# Designing a minibinder against a bacterial PELOTA domain protein

The target is a bacterial PELOTA RNA-binding domain-containing protein.

Target sequence: MDEHGVTDVNLIKPGIGEATRVLLRRKPELLILRDASEARVAHLVALAREKGVSVEIDVSLPYYATALIRSVRNA

Starting binder sequence: SNLSPRNAALLREARRIFDQKEDAVVDFWNLVEGAERAGRPTDSRRRSELVTRIAKLFGEFMPVADKAGPDANRLVFQIRAMRGSVLLVLAQ

Modelled complex:
């Protein structure tokens, strides 16, 4: 088992397109939005709610949306 | 509730239809975001092609999901949310 933290960095999926793919195919630990009222992310808010994915707002985000997939550190 | 074998098969078919074509939705957003970040107009021919594929996906998916009735509600909600977001962007 890889207990190194490097895989956590590689599991950051920035962009509406990549966040959409992650929410459709798996359950990310977190969805981070720059602005939850932005029309371009409305489907991400709906998908996150349906799947029970936590949503945080970060106005400093360089993308409209980022999905965070975390690896298990203590497997 | 209980998922009958018939409805389970219908939901598998509806999901299969969607999984085969979800890339059109991802490609649509990558196109729109990419053009915006580059400060360029979106390639309107490519955007129209992707919108047509998304409409086709929805048109193939919905009749199958409808046959499963309320058991399909969660899947239908997810797919309506995706289509709705695309349509909202196009209406602007």
């Amino acid at each position: 088992m890889d207990e190194h933290g490097v895989t956590d960095v590689n599991l950051i999926k920035p962009g509406i397109g990549e966040a959409t793919r992650v929410l459709l195919r798996r359950k990310p630990e977190l969805l981070i939005l720059r602005d939850a009222s932005e029309a371009r992310v409305a489907h991400l808010v709906a998908l996150a709610r349906e799947k029970g994915v936590s949503v945080e707002i970060d106005v400093s985000l360089p993308y409209y949306a980022t999905a965070l997939i975390r690896s298990v550190r203590n497997a | 509730s209980n998922l009958s074998p018939r409805n389970a098969a219908l939901l598998r078919e509806a999901r299969r239809i969607f999984d085969q074509k979800e890339d059109a939705v991802v490609d649509f957003w990558n196109l729109v975001e990419g053009a915006e970040r580059a400060g360029r107009p979106t390639d309107s021919r490519r955007r129209s092609e992707l919108v047509t594929r998304i409409a086709k996906l929805f048109g193939e998916f919905m009749p199958v999901a409808d046959k499963a009735g309320p058991d399909a509600n969660r899947l239908v909600f997810q797919i309506r949310a995706m289509r709705g977001s695309v349509l909202l962007v196009l209406a602007q």

All structures and binding changes described here are computed, and it would take experiments to confirm them.

## The contact helices and the scaffold behind them

Round 1 makes three replacements in the binder: V26L and E33L on helix 1, and A81S on helix 3. Val26 rests against target Gly17 and Arg21, and Ala81 against target His43. Glu33 lies over target Gly15 and Ile16, hydrogen bonding to the backbone of Ile16 and Gly17.

Computed binding goes down, and the variant cannot be placed reliably. Those backbone groups begin a target helix, a natural site for a carboxylate, so leucine may forfeit an anchor, though the other replacements could also contribute. The starting design remains the parent sequence.

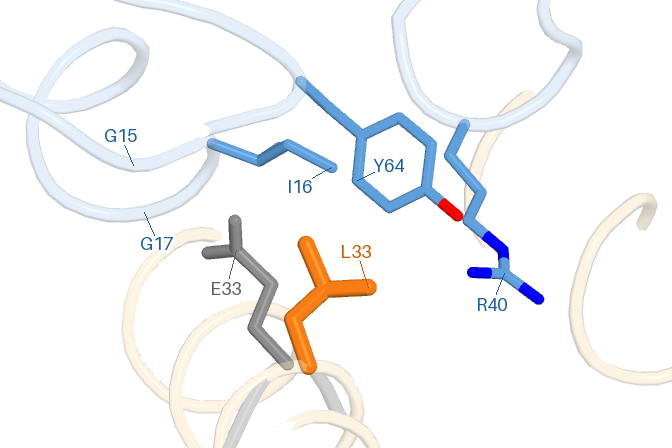
E33L overlaid on the parent pose, with the old side chain gray, the new one orange, and target residues including Gly15, Ile16 and Gly17 blue. Only one of the repeated predictions is pictured each time, with dashes for its possible hydrogen bonds; a bond that most other predictions lack is treated as absent in the text.

Round 2 pairs K67E on helix 2 with R80K on helix 3, where neither original residue keeps contact with the target. Computed binding goes up sharply, and both replacements enter the parent sequence. The new side chains make no lasting contact either, and binder Arg74 now sits near the like-charged target Lys51, so the contacts do not explain the gain.

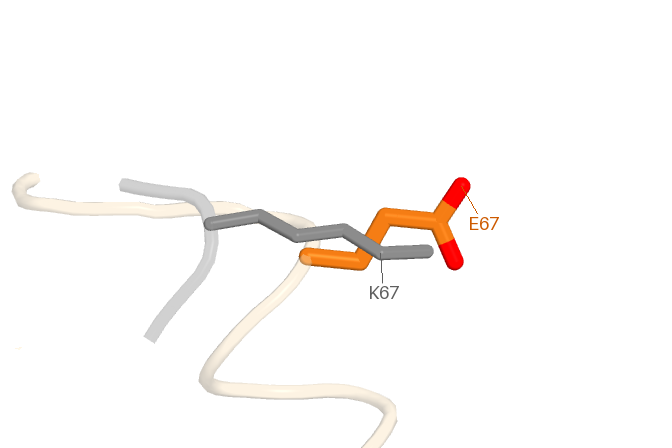
K67E, with no target residue near enough to draw.

In round 3, F18E changes helix 1, while F77Y and V89R change helix 3. Binder Phe18 touches target Leu24, Phe77 covers target Ala46 and Glu50, and Val89 meets target Arg40. The result is a large drop in computed binding, with no dependable pose. An acid beside leucine and an arginine beside another arginine are both plausible costs, but their effects cannot be separated from the tyrosine's.

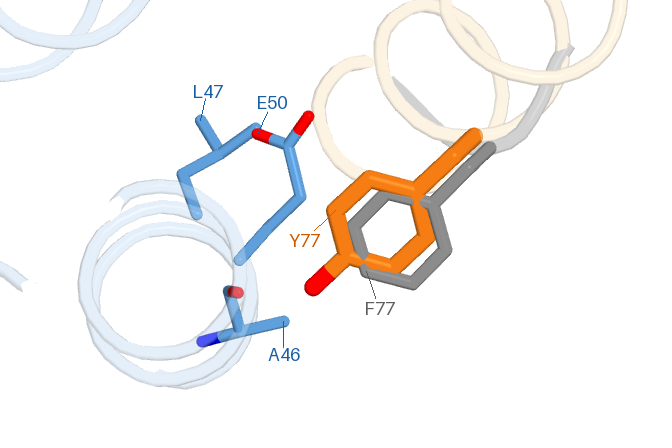
F77Y overlaid on the parent pose beside target Ala46, Leu47 and Glu50.

Round 4 tries W29M on helix 1 and Q78F on helix 3. Binder Trp29 spans target Ile16, Gly17 and Arg40, while Gln78 fits against target Leu24, Leu47 and Glu50, hydrogen bonding to the last. Computed binding goes down steeply, leaving the binder's placement uncertain. Methionine may be too narrow to stand in for the indole, and phenylalanine cannot supply glutamine's hydrogen bond.

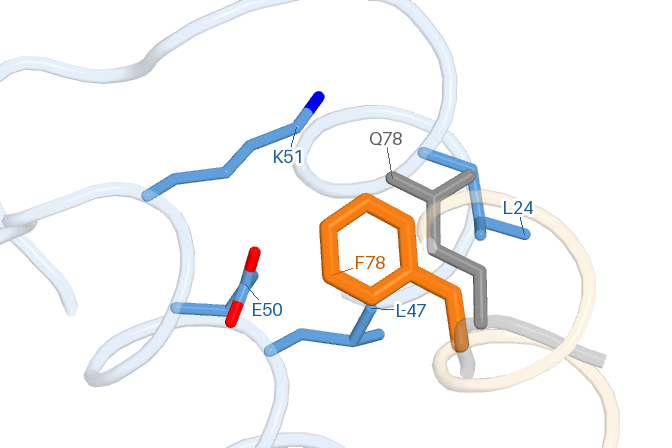
Q78F among target Leu24, Leu47, Glu50 and Lys51.

Round 5 combines E33F, at the binder's link to the backbone of target Ile16 and Gly17, with M82G on helix 3, where methionine contacts target Thr20 and Leu24. Computed binding falls far below the parent's, and no clear pose emerges. Losing the carboxylate could be responsible, as could glycine, which removes nonpolar surface and tends to loosen a helix.

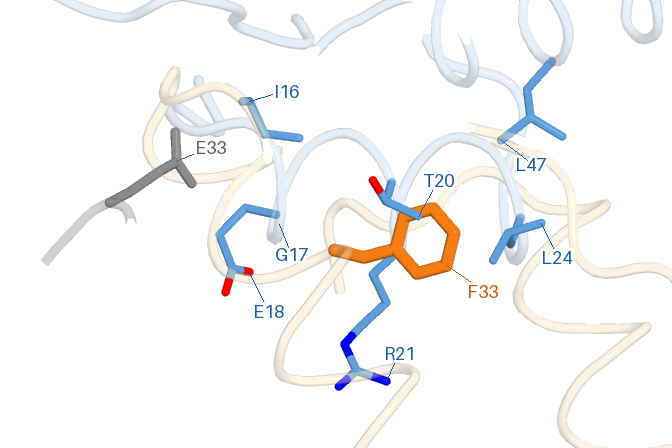
E33F overlaid on the parent pose, with target residues including Ile16, Gly17 and Thr20.

## Around target Arg40 and His43

Round 6 places S85T and V89F a turn apart on helix 3. Binder Ser85 touches and hydrogen bonds to target His43, and Val89 leans on target Arg40. Computed binding goes up by a wide margin, and the pair is carried forward.

Thr85 keeps the bond to target His43, adds one to its backbone and reaches target Arg40. Phe89 also lies against that arginine, while binder Trp29 loses touch with target Gly17. An aromatic face suits arginine's flat, charged end and may explain the gain, although this round does not separate the two replacements.

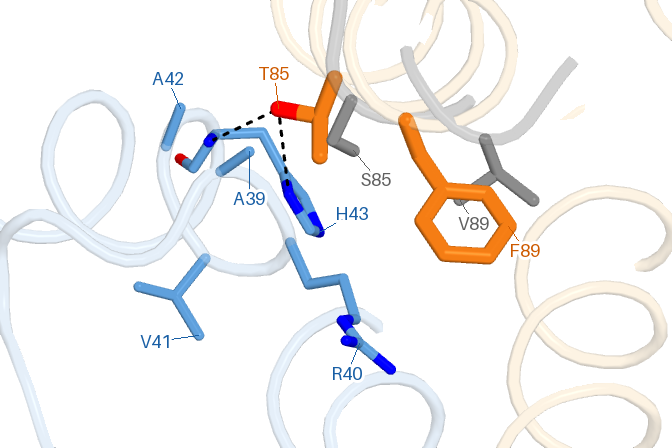
S85T and V89F beside the target stretch from Ala39 to His43.

Round 7 brings W29F, E33R and L88V. In the parent sequence, Trp29 contacts target Ile16 and Arg40, Glu33 holds the target backbone at Ile16 and Gly17, and Leu88 on helix 3 touches target Ala39. Computed binding goes down heavily. With no trustworthy structure to inspect, one likely cost is arginine's positive charge at the start of a target helix. The two smaller side chains may also lose packing.

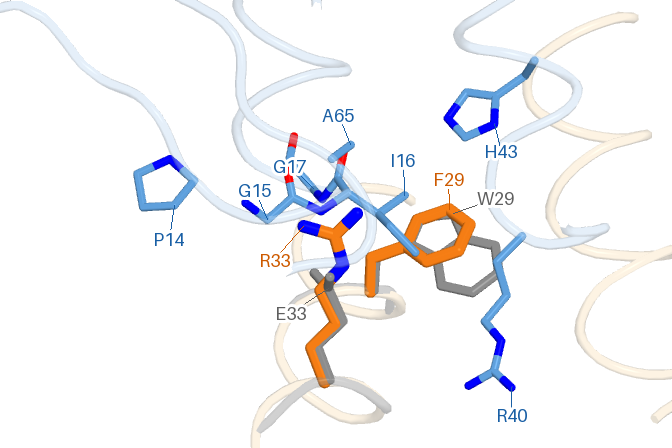
E33R and W29F overlaid on the parent pose near target Gly15, Ile16, Gly17 and Arg40.

The replacements in round 8 are E36R and A81V. Binder Glu36, on helix 1, forms a salt bridge with target Arg40 and both touches and hydrogen bonds to target Tyr64. Binder Ala81 sits against target His43.

Computed binding goes down. Arg36 still touches target Tyr64 and finds the backbone of target Pro62, but both original polar links are gone. Val81 extends its contact to target Ala46 and Leu47, which either crowds the site or, perhaps, fails to repay the lost charge pairing.

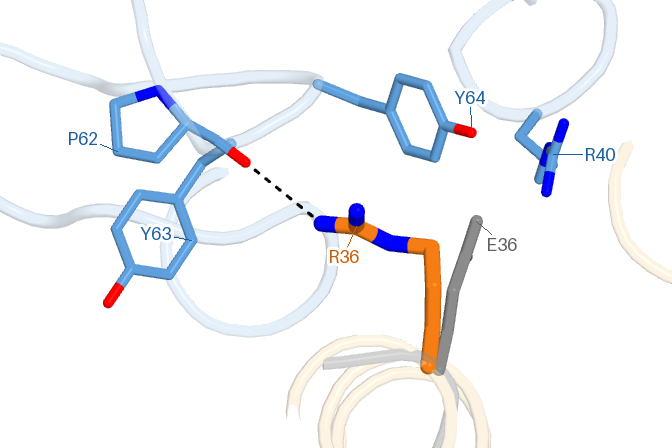
E36R with target Arg40, Pro62, Tyr63 and Tyr64.

## Along the target's helical face

Round 9 makes F18L and F77Y, changing the binder rings that meet target Leu24 and target Ala46 and Glu50, respectively. There is a steep fall in computed binding, and the complex is too uncertain to read. Leucine may not fill the first ring's space, or the tyrosine hydroxyl may be awkward to accommodate. F77Y has now appeared in two large losses, though never alone.

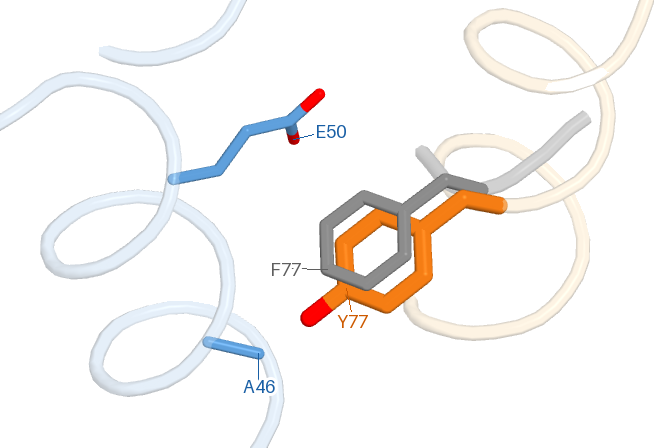
F77Y next to target Ala46 and Glu50.

Round 10 joins L3S, in a binder loop without lasting target contact, to N30D on helix 1, where asparagine just grazes target Gly17 and Glu18. Computed binding is essentially unchanged, and the parent sequence stays. Ser3 makes no regular contact and Asp30 only brushes target Gly17, suggesting that neither position carries much of the interface.

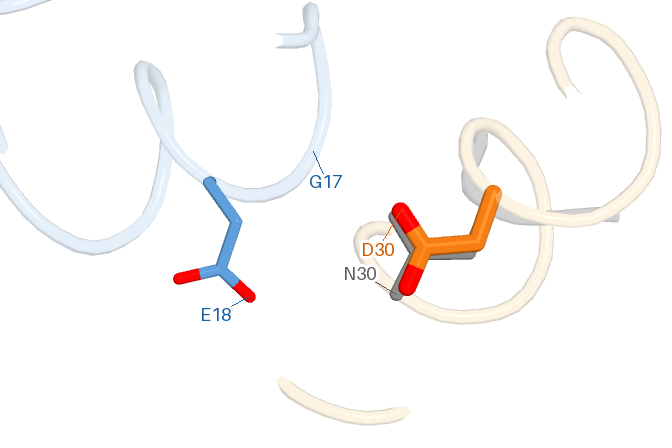
N30D near target Gly17 and Glu18.

Round 11 introduces D23W, W29H and F77R. Binder Asp23, on helix 1, forms salt bridges with target Arg21 and Arg25. Trp29 lies on target Ile16 and Arg40, and Phe77 on target Ala46 and Glu50. Computed binding goes down a long way, and no convincing arrangement is found. Giving up a charge pairing and two broad packing surfaces at once is probably too much.

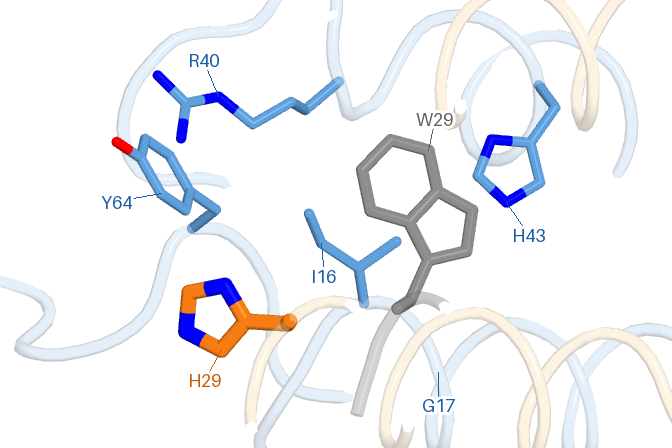
W29H overlaid on the parent pose, with target residues including Ile16, Arg40 and His43.

In round 12 the replacements are E22Y and Q78M. Binder Glu22, on helix 1, pairs with target Arg21 and Arg25 and rests against Leu24 and Arg25. Binder Gln78 touches target Leu24 and Leu47 and hydrogen bonds to target Glu50.

Computed binding goes down. Tyr22 keeps the packing without the salt bridges, and Met78 keeps the two target leucines without Glu50. Binder Asp23 also loses its bridge to target Arg25, though Trp29 gains contact with target His43. Nonpolar contact alone seems a poor substitute for these polar links.

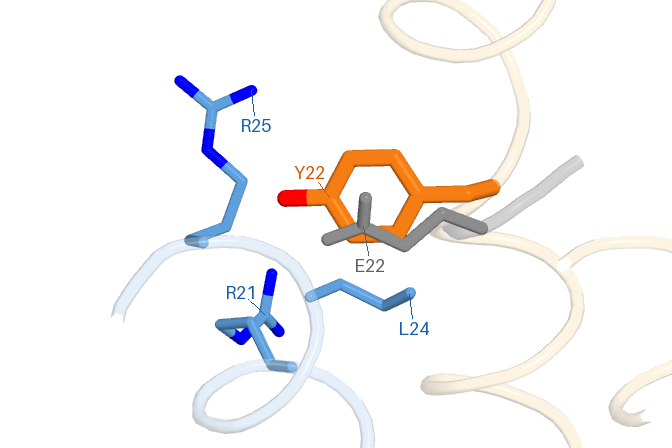
E22Y facing target Arg21, Leu24 and Arg25.

## The target loops and the binder's outer positions

Round 13 changes three successive turns of helix 1 with W29T, E33L and E36M. The original residues supply, in order, packing against target Ile16 and Arg40, bonds to the target backbone at Ile16 and Gly17, and polar links to target Arg40 and Tyr64. Computed binding drops sharply, without a well-defined pose. The likely reason is that this stretch loses its large ring and both carboxylates together.

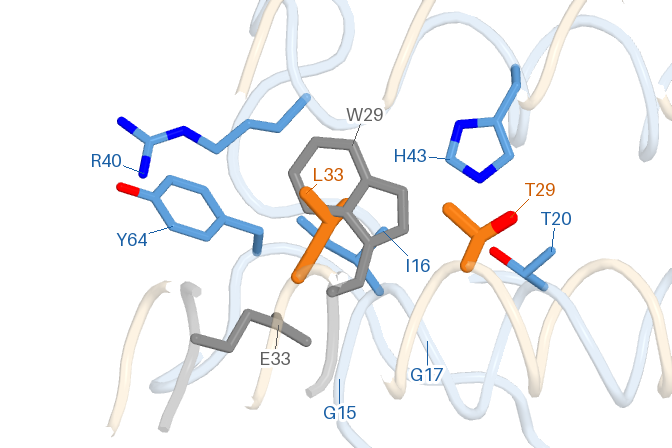
E33L and W29T overlaid on the parent pose near target Ile16, Gly17, Arg40 and Tyr64.

Round 14 makes K21F and D27E, at helix 1 positions with no persistent target contact, along with the reversal T85S. Binder Thr85 touches target Arg40 and His43 and hydrogen bonds to the histidine's side chain and backbone. Computed binding goes up, and all three replacements join the parent sequence.

Ser85 keeps both bonds to target His43 and adds bonds to the backbone of target Ala39 and Ala42, while Phe21 and Glu27 stay out of regular contact. Binder Trp29 gains target His43, whereas target Arg25 loses its packing with binder Glu22 and its bridge to binder Asp23. With Phe89 present, serine may nestle closer to the target backbone, though the two outer replacements could be helping indirectly.

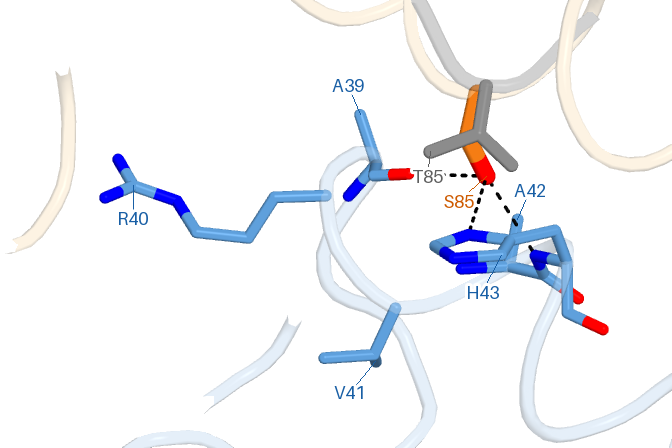
T85S with target Ala39, Arg40, Val41, Ala42 and His43.

Round 15 tests E33H with F89M. Binder Glu33 now touches target Gly15, Ile16 and Tyr64 and bonds to the Ile16 backbone, while Phe89 covers target Arg40. Computed binding goes down by a large amount.

His33 contacts target Tyr63 and Tyr64, leaving the start of the target helix behind. Met89 still reaches target Arg40, and binder Ser85 loses its bond to target Ala42. The missing backbone anchor and the missing aromatic face may both matter.

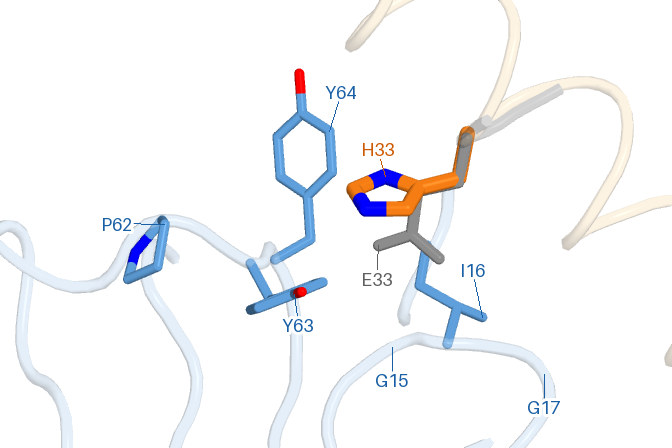
E33H with target residues including Gly15, Ile16, Tyr63 and Tyr64.

Round 16 makes N2R in a binder loop and I54M on helix 2, where neither original residue consistently meets the target. Computed binding holds about level, so neither is adopted. The new side chains also stay clear of the interface, which probably accounts for the result.

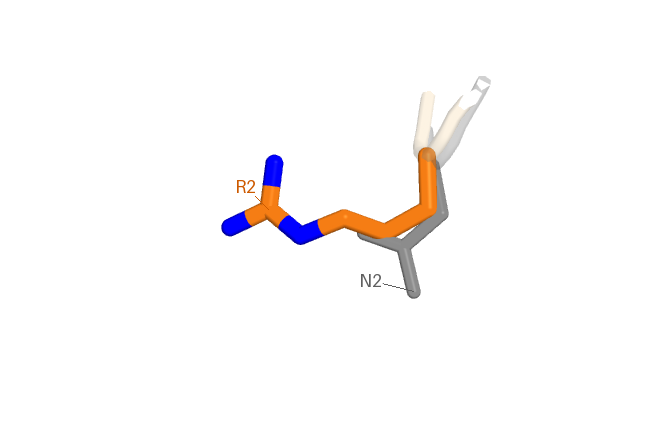
N2R, with no target residue within drawing range.

Round 17 combines W29H with R37E on helix 1. Binder Trp29 contacts target Ile16, Arg40 and His43, while Arg37 lies against target Tyr63 and bonds to the backbone of target Pro62. Computed binding goes down, and the parent sequence is kept.

His29 reaches only target Ile16 and Gly17. Glu37 retains target Tyr63 but loses the backbone bond, and binder Glu36 loses its bridge to target Arg40. Elsewhere, binder Asp23 regains target Arg25, Leu88 touches target Ala39, and Ser85 trades backbone bonds at target Ala39 and Ala42 for one at Arg40. These adjustments apparently cannot offset the smaller ring and lost polar links.

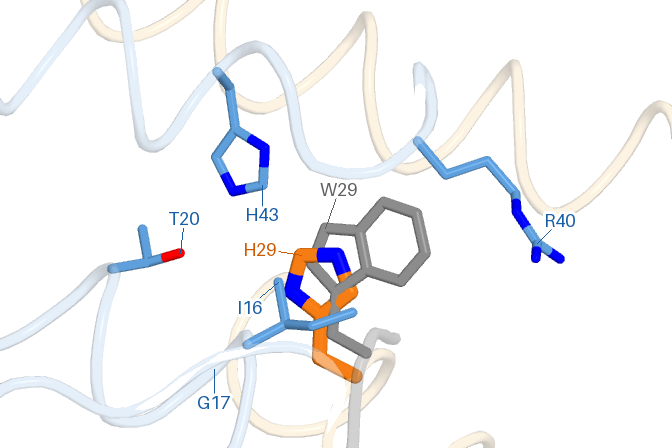
W29H among target Ile16, Gly17, Thr20, Arg40 and His43.

## The whole interface

The best design comes from round 14. It carries K21F, D27E, K67E, R80K and V89F, with a confidently modelled interface and computed binding far above the start. Of these five positions, only 89 keeps contact with the target.

Final binder sequence: SNLSPRNAALLREARRIFDQFEDAVVEFWNLVEGAERAGRPTDSRRRSELVTRIAKLFGEFMPVADEAGPDANRLVFQIKAMRGSVLLFLAQ

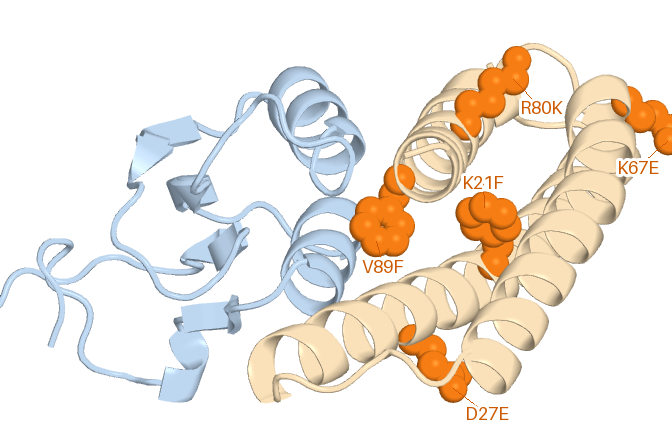
The final complex, with the target pale blue, the binder pale orange, and side chains that differ from the start as orange spheres.

Because every round changes several residues, the preference at any one position is an inference. On binder helix 1, the predictions favor acids where the target offers positive charge or exposed backbone: Glu22 and Asp23 by target Arg21 and Arg25, Glu33 at target Ile16, and Glu36 by target Arg40 and Tyr64. They also favor keeping the broad ring of Trp29 across target Ile16, Arg40 and His43, supported by nonpolar Phe18 and Val26, with Arg37 reaching the target backbone at Pro62.

On binder helix 3, they favor Phe77 over target Ala46, a polar Gln78 that can bond to target Glu50, and a nonpolar Met82 against target Thr20 and Leu24. Target His43 appears suited to a small Ala81 and a small hydroxyl side chain at 85, and target Arg40 to an aromatic ring at 89. The changes to avoid, as far as computed binding shows, are removing the interface acids, especially Glu33, shrinking Trp29, replacing the contacting phenylalanines, and placing positive charge beside target Arg40.